# Side-chain changes in a nanobody against an archaeal ferredoxin subunit

A binding site built largely from loops, with aromatic, aliphatic and polar groups side by side, poses a chemical problem: a binder must cover nonpolar surface without leaving buried polar groups unpaired. The site examined here belonged to the ferredoxin subunit of a non-heme iron oxygenase from a Candidatus Bathyarchaeota archaeon, and the binder was a nanobody (VHH). All structures and binding outcomes were computed, and none was measured.

Target sequence: MADQLHKNQSYAFGTSRDNRSQRETPNRLKTGASHSLAKLVKIAEKRDLTEGSGRVVNVEGRSIALFRVKDEYFALANVCLHRGGPLGEGSLNGSTITCPWHGWKFDVRTGSFTVIPTLKVTTYKVREQNGSVMVEIP

Starting nanobody: EVQLVESGGGLVQPGGSLRLSCVGSGRLSDFFLMGWYRQAPGQEPEFLARIFNTGITEYADSVKGRFTISRDLAKSTVYLQMDYLKPEDTAVYYCNAFHPDTGYLAWGQGTQVTVSS

The two are predicted to dock like this:
Amino acid sequence: MADQLHKNQSYAFGTSRDNRSQRETPNRLKTGASHSLAKLVKIAEKRDLTEGSGRVVNVEGRSIALFRVKDEYFALANVCLHRGGPLGEGSLNGSTITCPWHGWKFDVRTGSFTVIPTLKVTTYKVREQNGSVMVEIP
Amino acid sequence: EVQLVESGGGLVQPGGSLRLSCVGSGRLSDFFLMGWYRQAPGQEPEFLARIFNTGITEYADSVKGRFTISRDLAKSTVYLQMDYLKPEDTAVYYCNAFHPDTGYLAWGQGTQVTVSS
Repeated sequence: MADQLHKNQSYAFGTSRDNRSQRETPNRLKTGASHSLAKLVKIAEKRDLTEGSGRVVNVEGRSIALFRVKDEYFALANVCLHRGGPLGEGSLNGSTITCPWHGWKFDVRTGSFTVIPTLKVTTYKVREQNGSVMVEIP
Repeated sequence: EVQLVESGGGLVQPGGSLRLSCVGSGRLSDFFLMGWYRQAPGQEPEFLARIFNTGITEYADSVKGRFTISRDLAKSTVYLQMDYLKPEDTAVYYCNAFHPDTGYLAWGQGTQVTVSS
């Protein structure tokens, strides 16, 4: 049982992204409107983001951390689970971002906190269009 | 170093209840979160429940409605109330705690729960 801090990540089965601010929609079951899709919003040009780097983009009231790793793009909420530090301003090493405030580390591909992988920051789906990087905003 | 000690395991019939306790050597408010996991022989550990320093709780779908995590800050103790137990709940149950300042994830030694008719 001394298997603390392990790569044995089977306890990652319980993912939780419960940041549902659904209180405002009066009732989560009343979305009868044909709200057909998440909105696709441009957040960067591909050429403006250096390989192995990240940046912060603010769009529609959301602070988003955007990363480029091996010519793929990943987007997380720019809010560290610890105390809200700006993940997009951290140090990126491979696919691991280190928060600049207290050094918490997250996998940019999944949003998972490395010490407790079932604990995740919000991720956004990223699409590339005509040299632009787009994100799906719910 | 933070020490965690689980207790409250034992043999129980299907449909019964048990309450597990996890006593920590420090203040519970010093941990970002504490949680419960279980592991049956030959299987991977399974997340069950956690409670954050804010008091917010989260549960695995497999135990929602049957298990309840709670805490007593004065006693530095986290509890797992387990109701409507089934044979498939048989496992060693572990608590853990994550200390945000040290980055340390501590685990207890485990307590056996056996549900058998």

Residues are numbered sequentially along each chain, not by an antibody scheme. Each mutant was made from, and compared with, the incumbent, meaning the best design up to that point.

## The starting contacts and their surroundings

The Phe98→Leu, Leu105→Tyr form of the binder was predicted to grip the target less tightly than the starting design. In CDR3, Phe98 had rested against target Trp104, Phe113, Val115 and Ile116, and Leu105 against Val115 and Ile116. The mutant could not be placed reliably. Losing a broad aromatic face or adding a bulky phenol could each have disturbed this nonpolar patch.

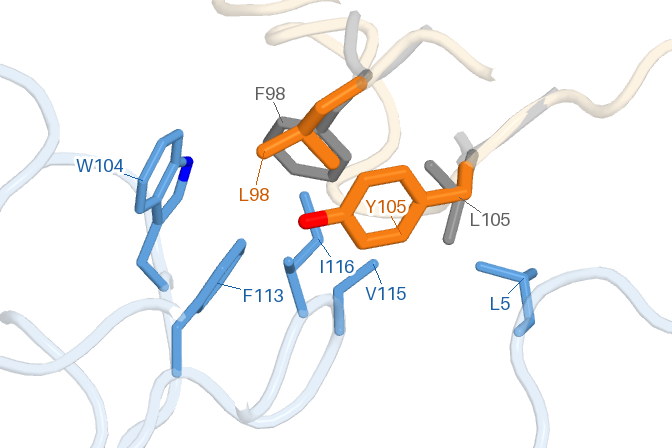
Phe98→Leu and Leu105→Tyr, laid onto the earlier pose near target Trp104, Phe113, Val115 and Ile116, with old side chains gray, new ones orange and target residues blue. Only one of the repeated predictions is pictured each time, with dashes for its possible hydrogen bonds; the discussion ignores those that don't recur across predictions.

The Arg50→Ser mutant also bound less tightly in the prediction. Arg50, in CDR2, had formed hydrogen bonds with target Thr118, including its backbone. No dependable pose emerged with serine, which was probably too short to span that gap.

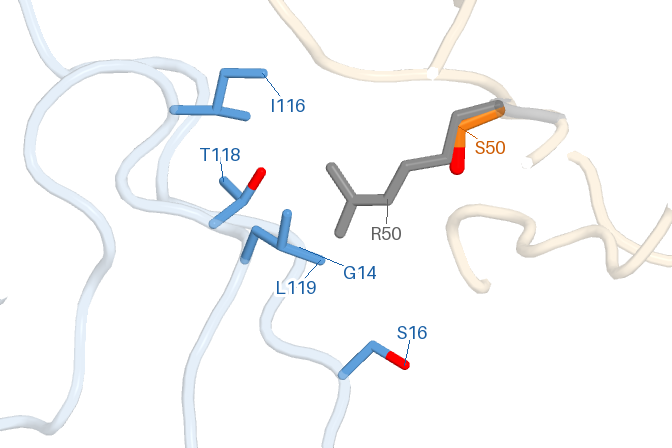
Arg50→Ser, laid onto the earlier pose near target Ile116, Thr118 and Leu119.

With Leu28→Pro, the binder was expected to bind less strongly. This CDR1 leucine had no persistent contact with the target, and the mutant's pose was uncertain, so contacts did not explain the loss. Proline may have constrained the loop unfavorably.

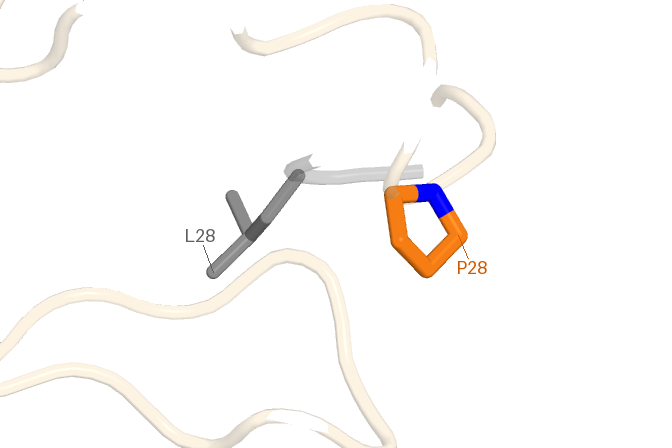
Leu28→Pro, laid onto the earlier pose, with no target residue near enough to draw.

## CDR3 and the surface around target Trp104

The Gly103→Met mutant was predicted to bind far more avidly, and it became the incumbent. Gly103 had only grazed target Val115, whereas methionine lay against target Trp104 and Phe113 in a shifted pose. Its flexible, sulfur-containing side chain suits aromatic faces and plausibly covered surface that glycine had left open.

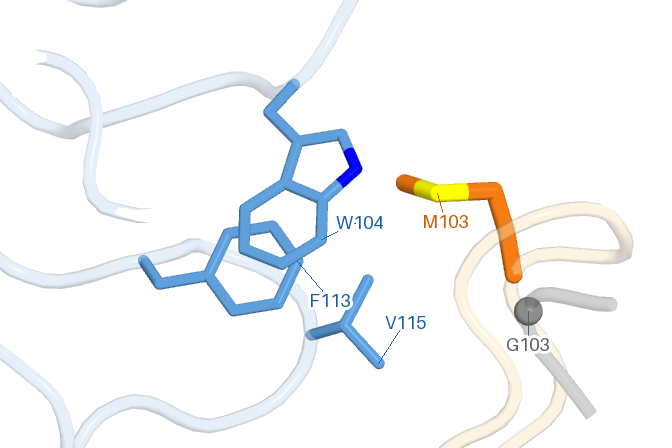
Gly103→Met beside target Trp104, Phe113 and Val115.

Taken together, Phe98→Val and Leu105→Gln gave much weaker computed binding. The incumbent's Phe98 and Leu105 had both covered target Val115 and Ile116, with Phe98 also reaching Trp104 and Phe113; the mutant had no reliable placement. A smaller side chain and a polar amide both seemed poor matches for this patch, although their effects could not be separated.

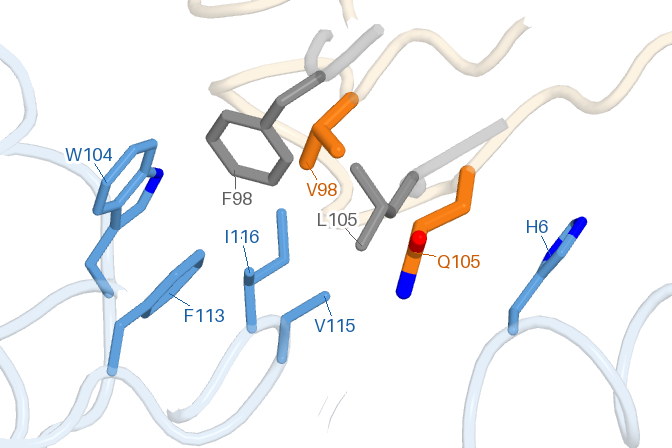
Phe98→Val and Leu105→Gln near target Trp104, Phe113, Val115 and Ile116.

## CDR1 and CDR2 around target Ile116 to Leu119

The Thr57→Leu form gripped the target about as tightly as the incumbent in the model, and the change was not kept. Neither side chain at this CDR2 position made lasting contact. The pose moved and binder Trp107 met target Phe13, without evident benefit.

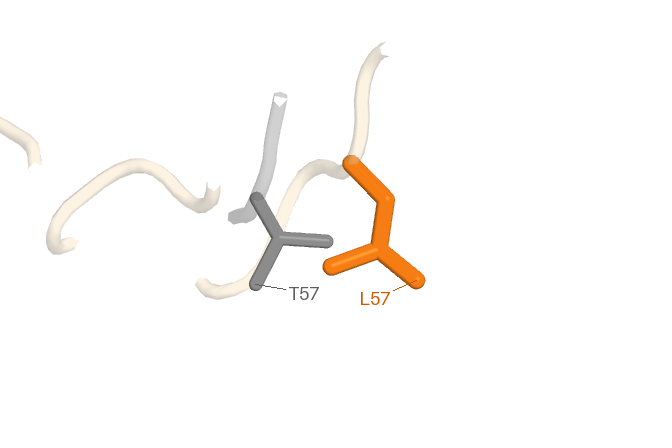
Thr57→Leu, with no target residue near enough to draw.

The Leu33→Trp mutant was computed to bind far less tightly. Leu33, in CDR1, had nestled against target Ile116, and with tryptophan no credible pose was found. The large, rigid indole probably did not fit the space that leucine occupied.

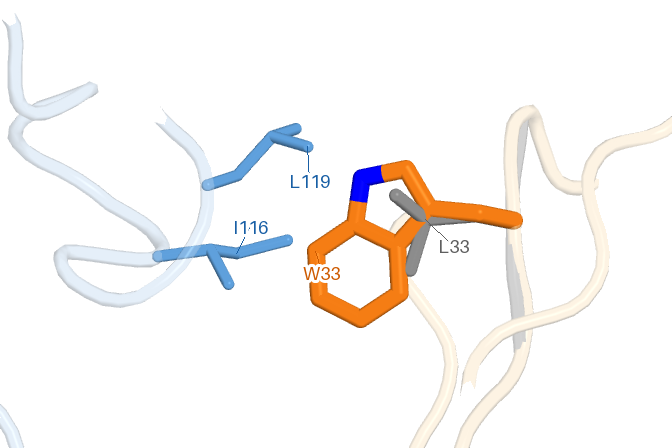
Leu33→Trp, laid onto the earlier pose near target Ile116 and Leu119.

With Phe52→Val and Gly55→Asp, both in CDR2, the binder was expected to bind much less strongly. Phe52 had leaned on target Leu119, but valine did not maintain that contact, and the pose changed. Position 55 had no steady contact before or after. The lost packing was a plausible cause, though replacing a flexible glycine with a charged residue may have contributed.

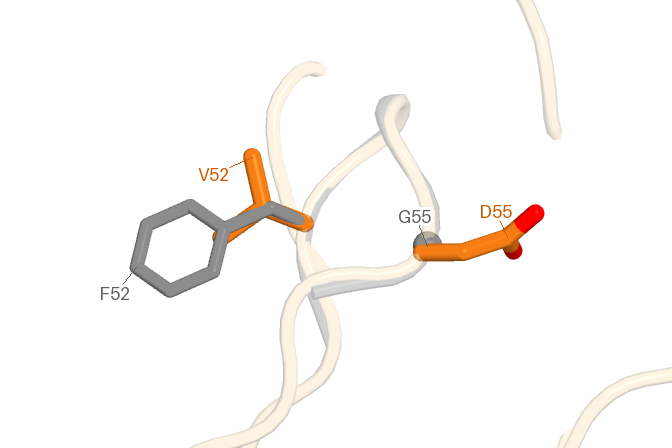
Phe52→Val and Gly55→Asp, with the old binder laid onto the new pose and no target residue near enough to draw.

The Arg50→Thr mutant was predicted to bind less avidly than the incumbent. Arginine's hydrogen bond to target Thr118 disappeared, and threonine made no stable contact in its place. As the pose shifted, binder Phe32 also left target His82. As with serine, a short hydroxyl side chain apparently could not substitute for arginine's reach.

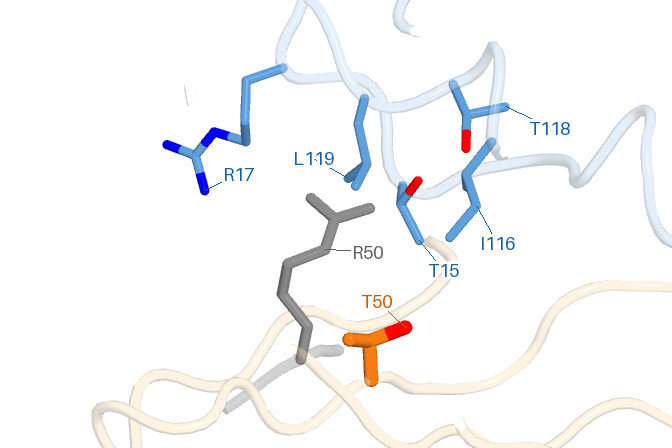
Arg50→Thr near target Ile116, Thr118 and Leu119.

## Contacts with target Trp104 and Leu119

On its own, Pro100→Val gave tighter predicted binding, and it was carried forward alongside Met103. This CDR3 proline had touched target His82 and Trp104, while valine, in an altered pose, touched only Trp104. Added contacts therefore did not account for the gain. Releasing proline's backbone constraint may have let the loop settle better while remaining nonpolar.

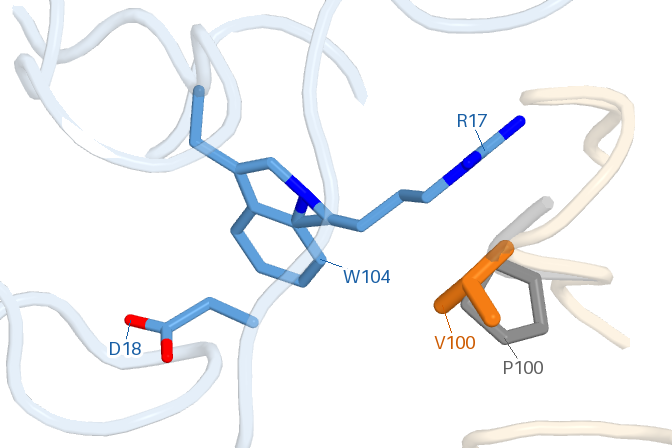
Pro100→Val near target Arg17, Asp18 and Trp104, with the old binder laid onto the new pose.

The Arg50→Leu, Asp101→Asn form gripped the target far less tightly in the model. In the incumbent, Arg50 had hydrogen-bonded to target Thr118 and lain against Leu119, while sitting close to the like charge of target Arg20. Asp101, in CDR3, had made no regular contact. The mutant's pose was unresolved. Leucine removed the possible repulsion but also the hydrogen-bonding group, a loss consistent with the earlier Arg50 mutants, although Asn101 could have shared responsibility.

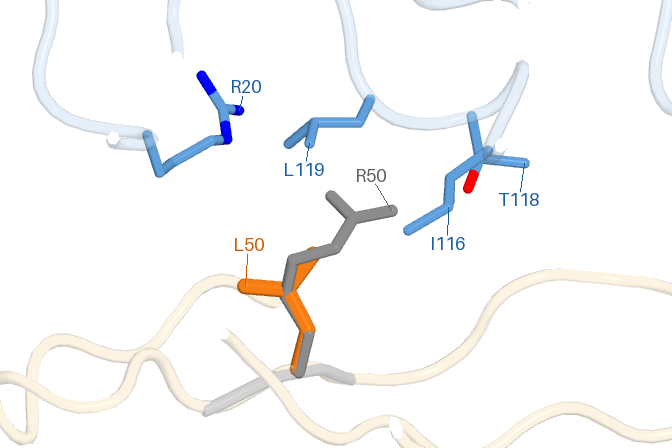
Arg50→Leu, laid onto the earlier pose near target Arg20, Ile116, Thr118 and Leu119.

The Phe52→Glu, Met103→Ile mutant was computed to bind far less tightly than the incumbent. Phe52 had covered target Leu119 and Met103 had rested on target Trp104; no trustworthy arrangement was obtained without them. A carboxylate is a poor partner for leucine, and branched isoleucine lacks methionine's length and flexibility, so either change could have been costly.

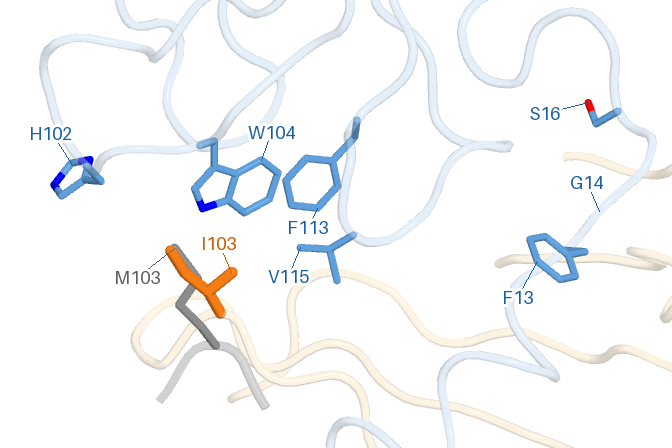
Met103→Ile near target His102, Trp104, Phe113 and Val115.

## The Ile116 and Leu119 contacts and the interface periphery

With Leu33→Phe, the binder was expected to bind much less strongly. Leucine had again been seated against target Ile116, and the mutant could not be positioned with confidence. Together with the tryptophan result, this suggested that the position called for a compact aliphatic group rather than an aromatic ring.

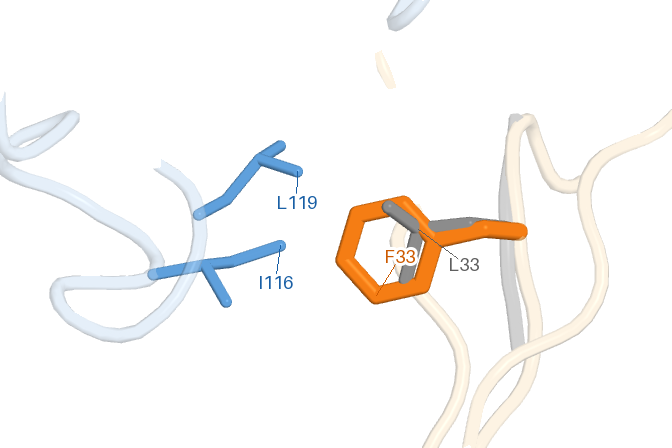
Leu33→Phe, laid onto the earlier pose near target Ile116 and Leu119.

The Tyr59→His, His99→Gln mutant was predicted to bind more avidly, and both changes entered the incumbent. Neither position 59 in CDR2 nor position 99 in CDR3 touched the target consistently, before or after, although the pose shifted. Contacts did not explain the improvement, and neither change could be credited individually.

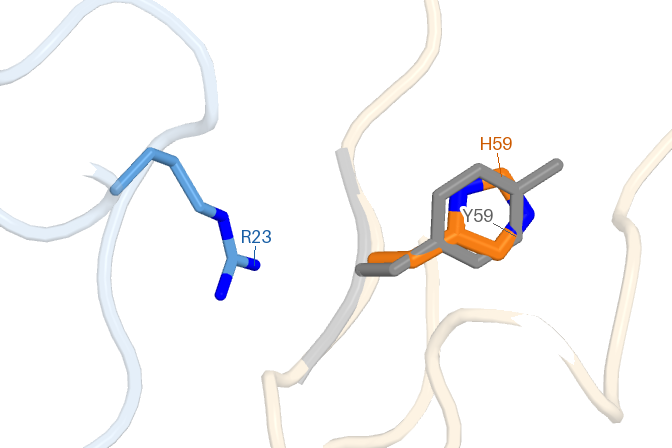
Tyr59→His near target Arg23, with the old binder laid onto the new pose.

Taken alone, Phe52→Gln gave far weaker computed binding. The phenyl ring's contact with target Leu119 was lost, glutamine found no steady partner, and the pose moved. This single change supported the inference from the valine and glutamate double mutants that Leu119 was best met by a large nonpolar side chain.

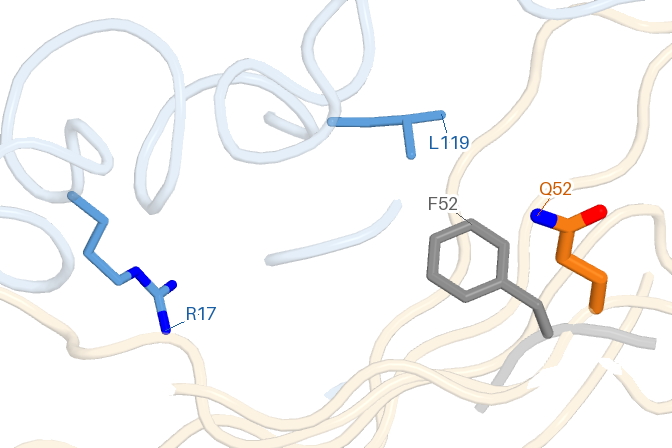
Phe52→Gln near target Arg17 and Leu119.

## The assembled interface

The best design carried Tyr59→His, His99→Gln, Pro100→Val and Gly103→Met. It was predicted to bind far more tightly than the starting nanobody, with moderate confidence in the modelled interface.

Final nanobody: EVQLVESGGGLVQPGGSLRLSCVGSGRLSDFFLMGWYRQAPGQEPEFLARIFNTGITEHADSVKGRFTISRDLAKSTVYLQMDYLKPEDTAVYYCNAFQVDTMYLAWGQGTQVTVSS

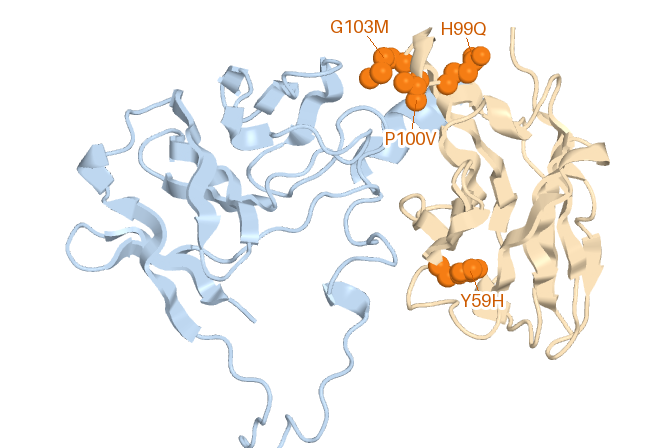
The final complex, with the target pale blue, the binder pale orange and side chains that differ from the start shown as orange spheres.

The predictions favored nonpolar coverage of target Trp104, Phe113, Val115 and Ile116. Binder Phe98 spanned this patch, flexible Met103 lay on its aromatic rings, Val100 met Trp104, and Leu33 and Leu105 met Ile116. Next to it, the models favored a long hydrogen-bond donor, Arg50, for target Thr118 and an aromatic ring, Phe52, for target Leu119.

Other binder contacts were present but untested: Phe32 with target His82 and Trp104 and, from the framework, Tyr37 and Phe47 with target Thr118, Tyr94 with target Met1, and Trp107 with target Leu5.

The predictions argued against aromatic bulk at binder position 33, short side chains at 50, small or polar ones at 52, glycine at 103, and proline at 28 or 100. They also favored retaining Phe98 and Leu105, although these were only ever replaced together.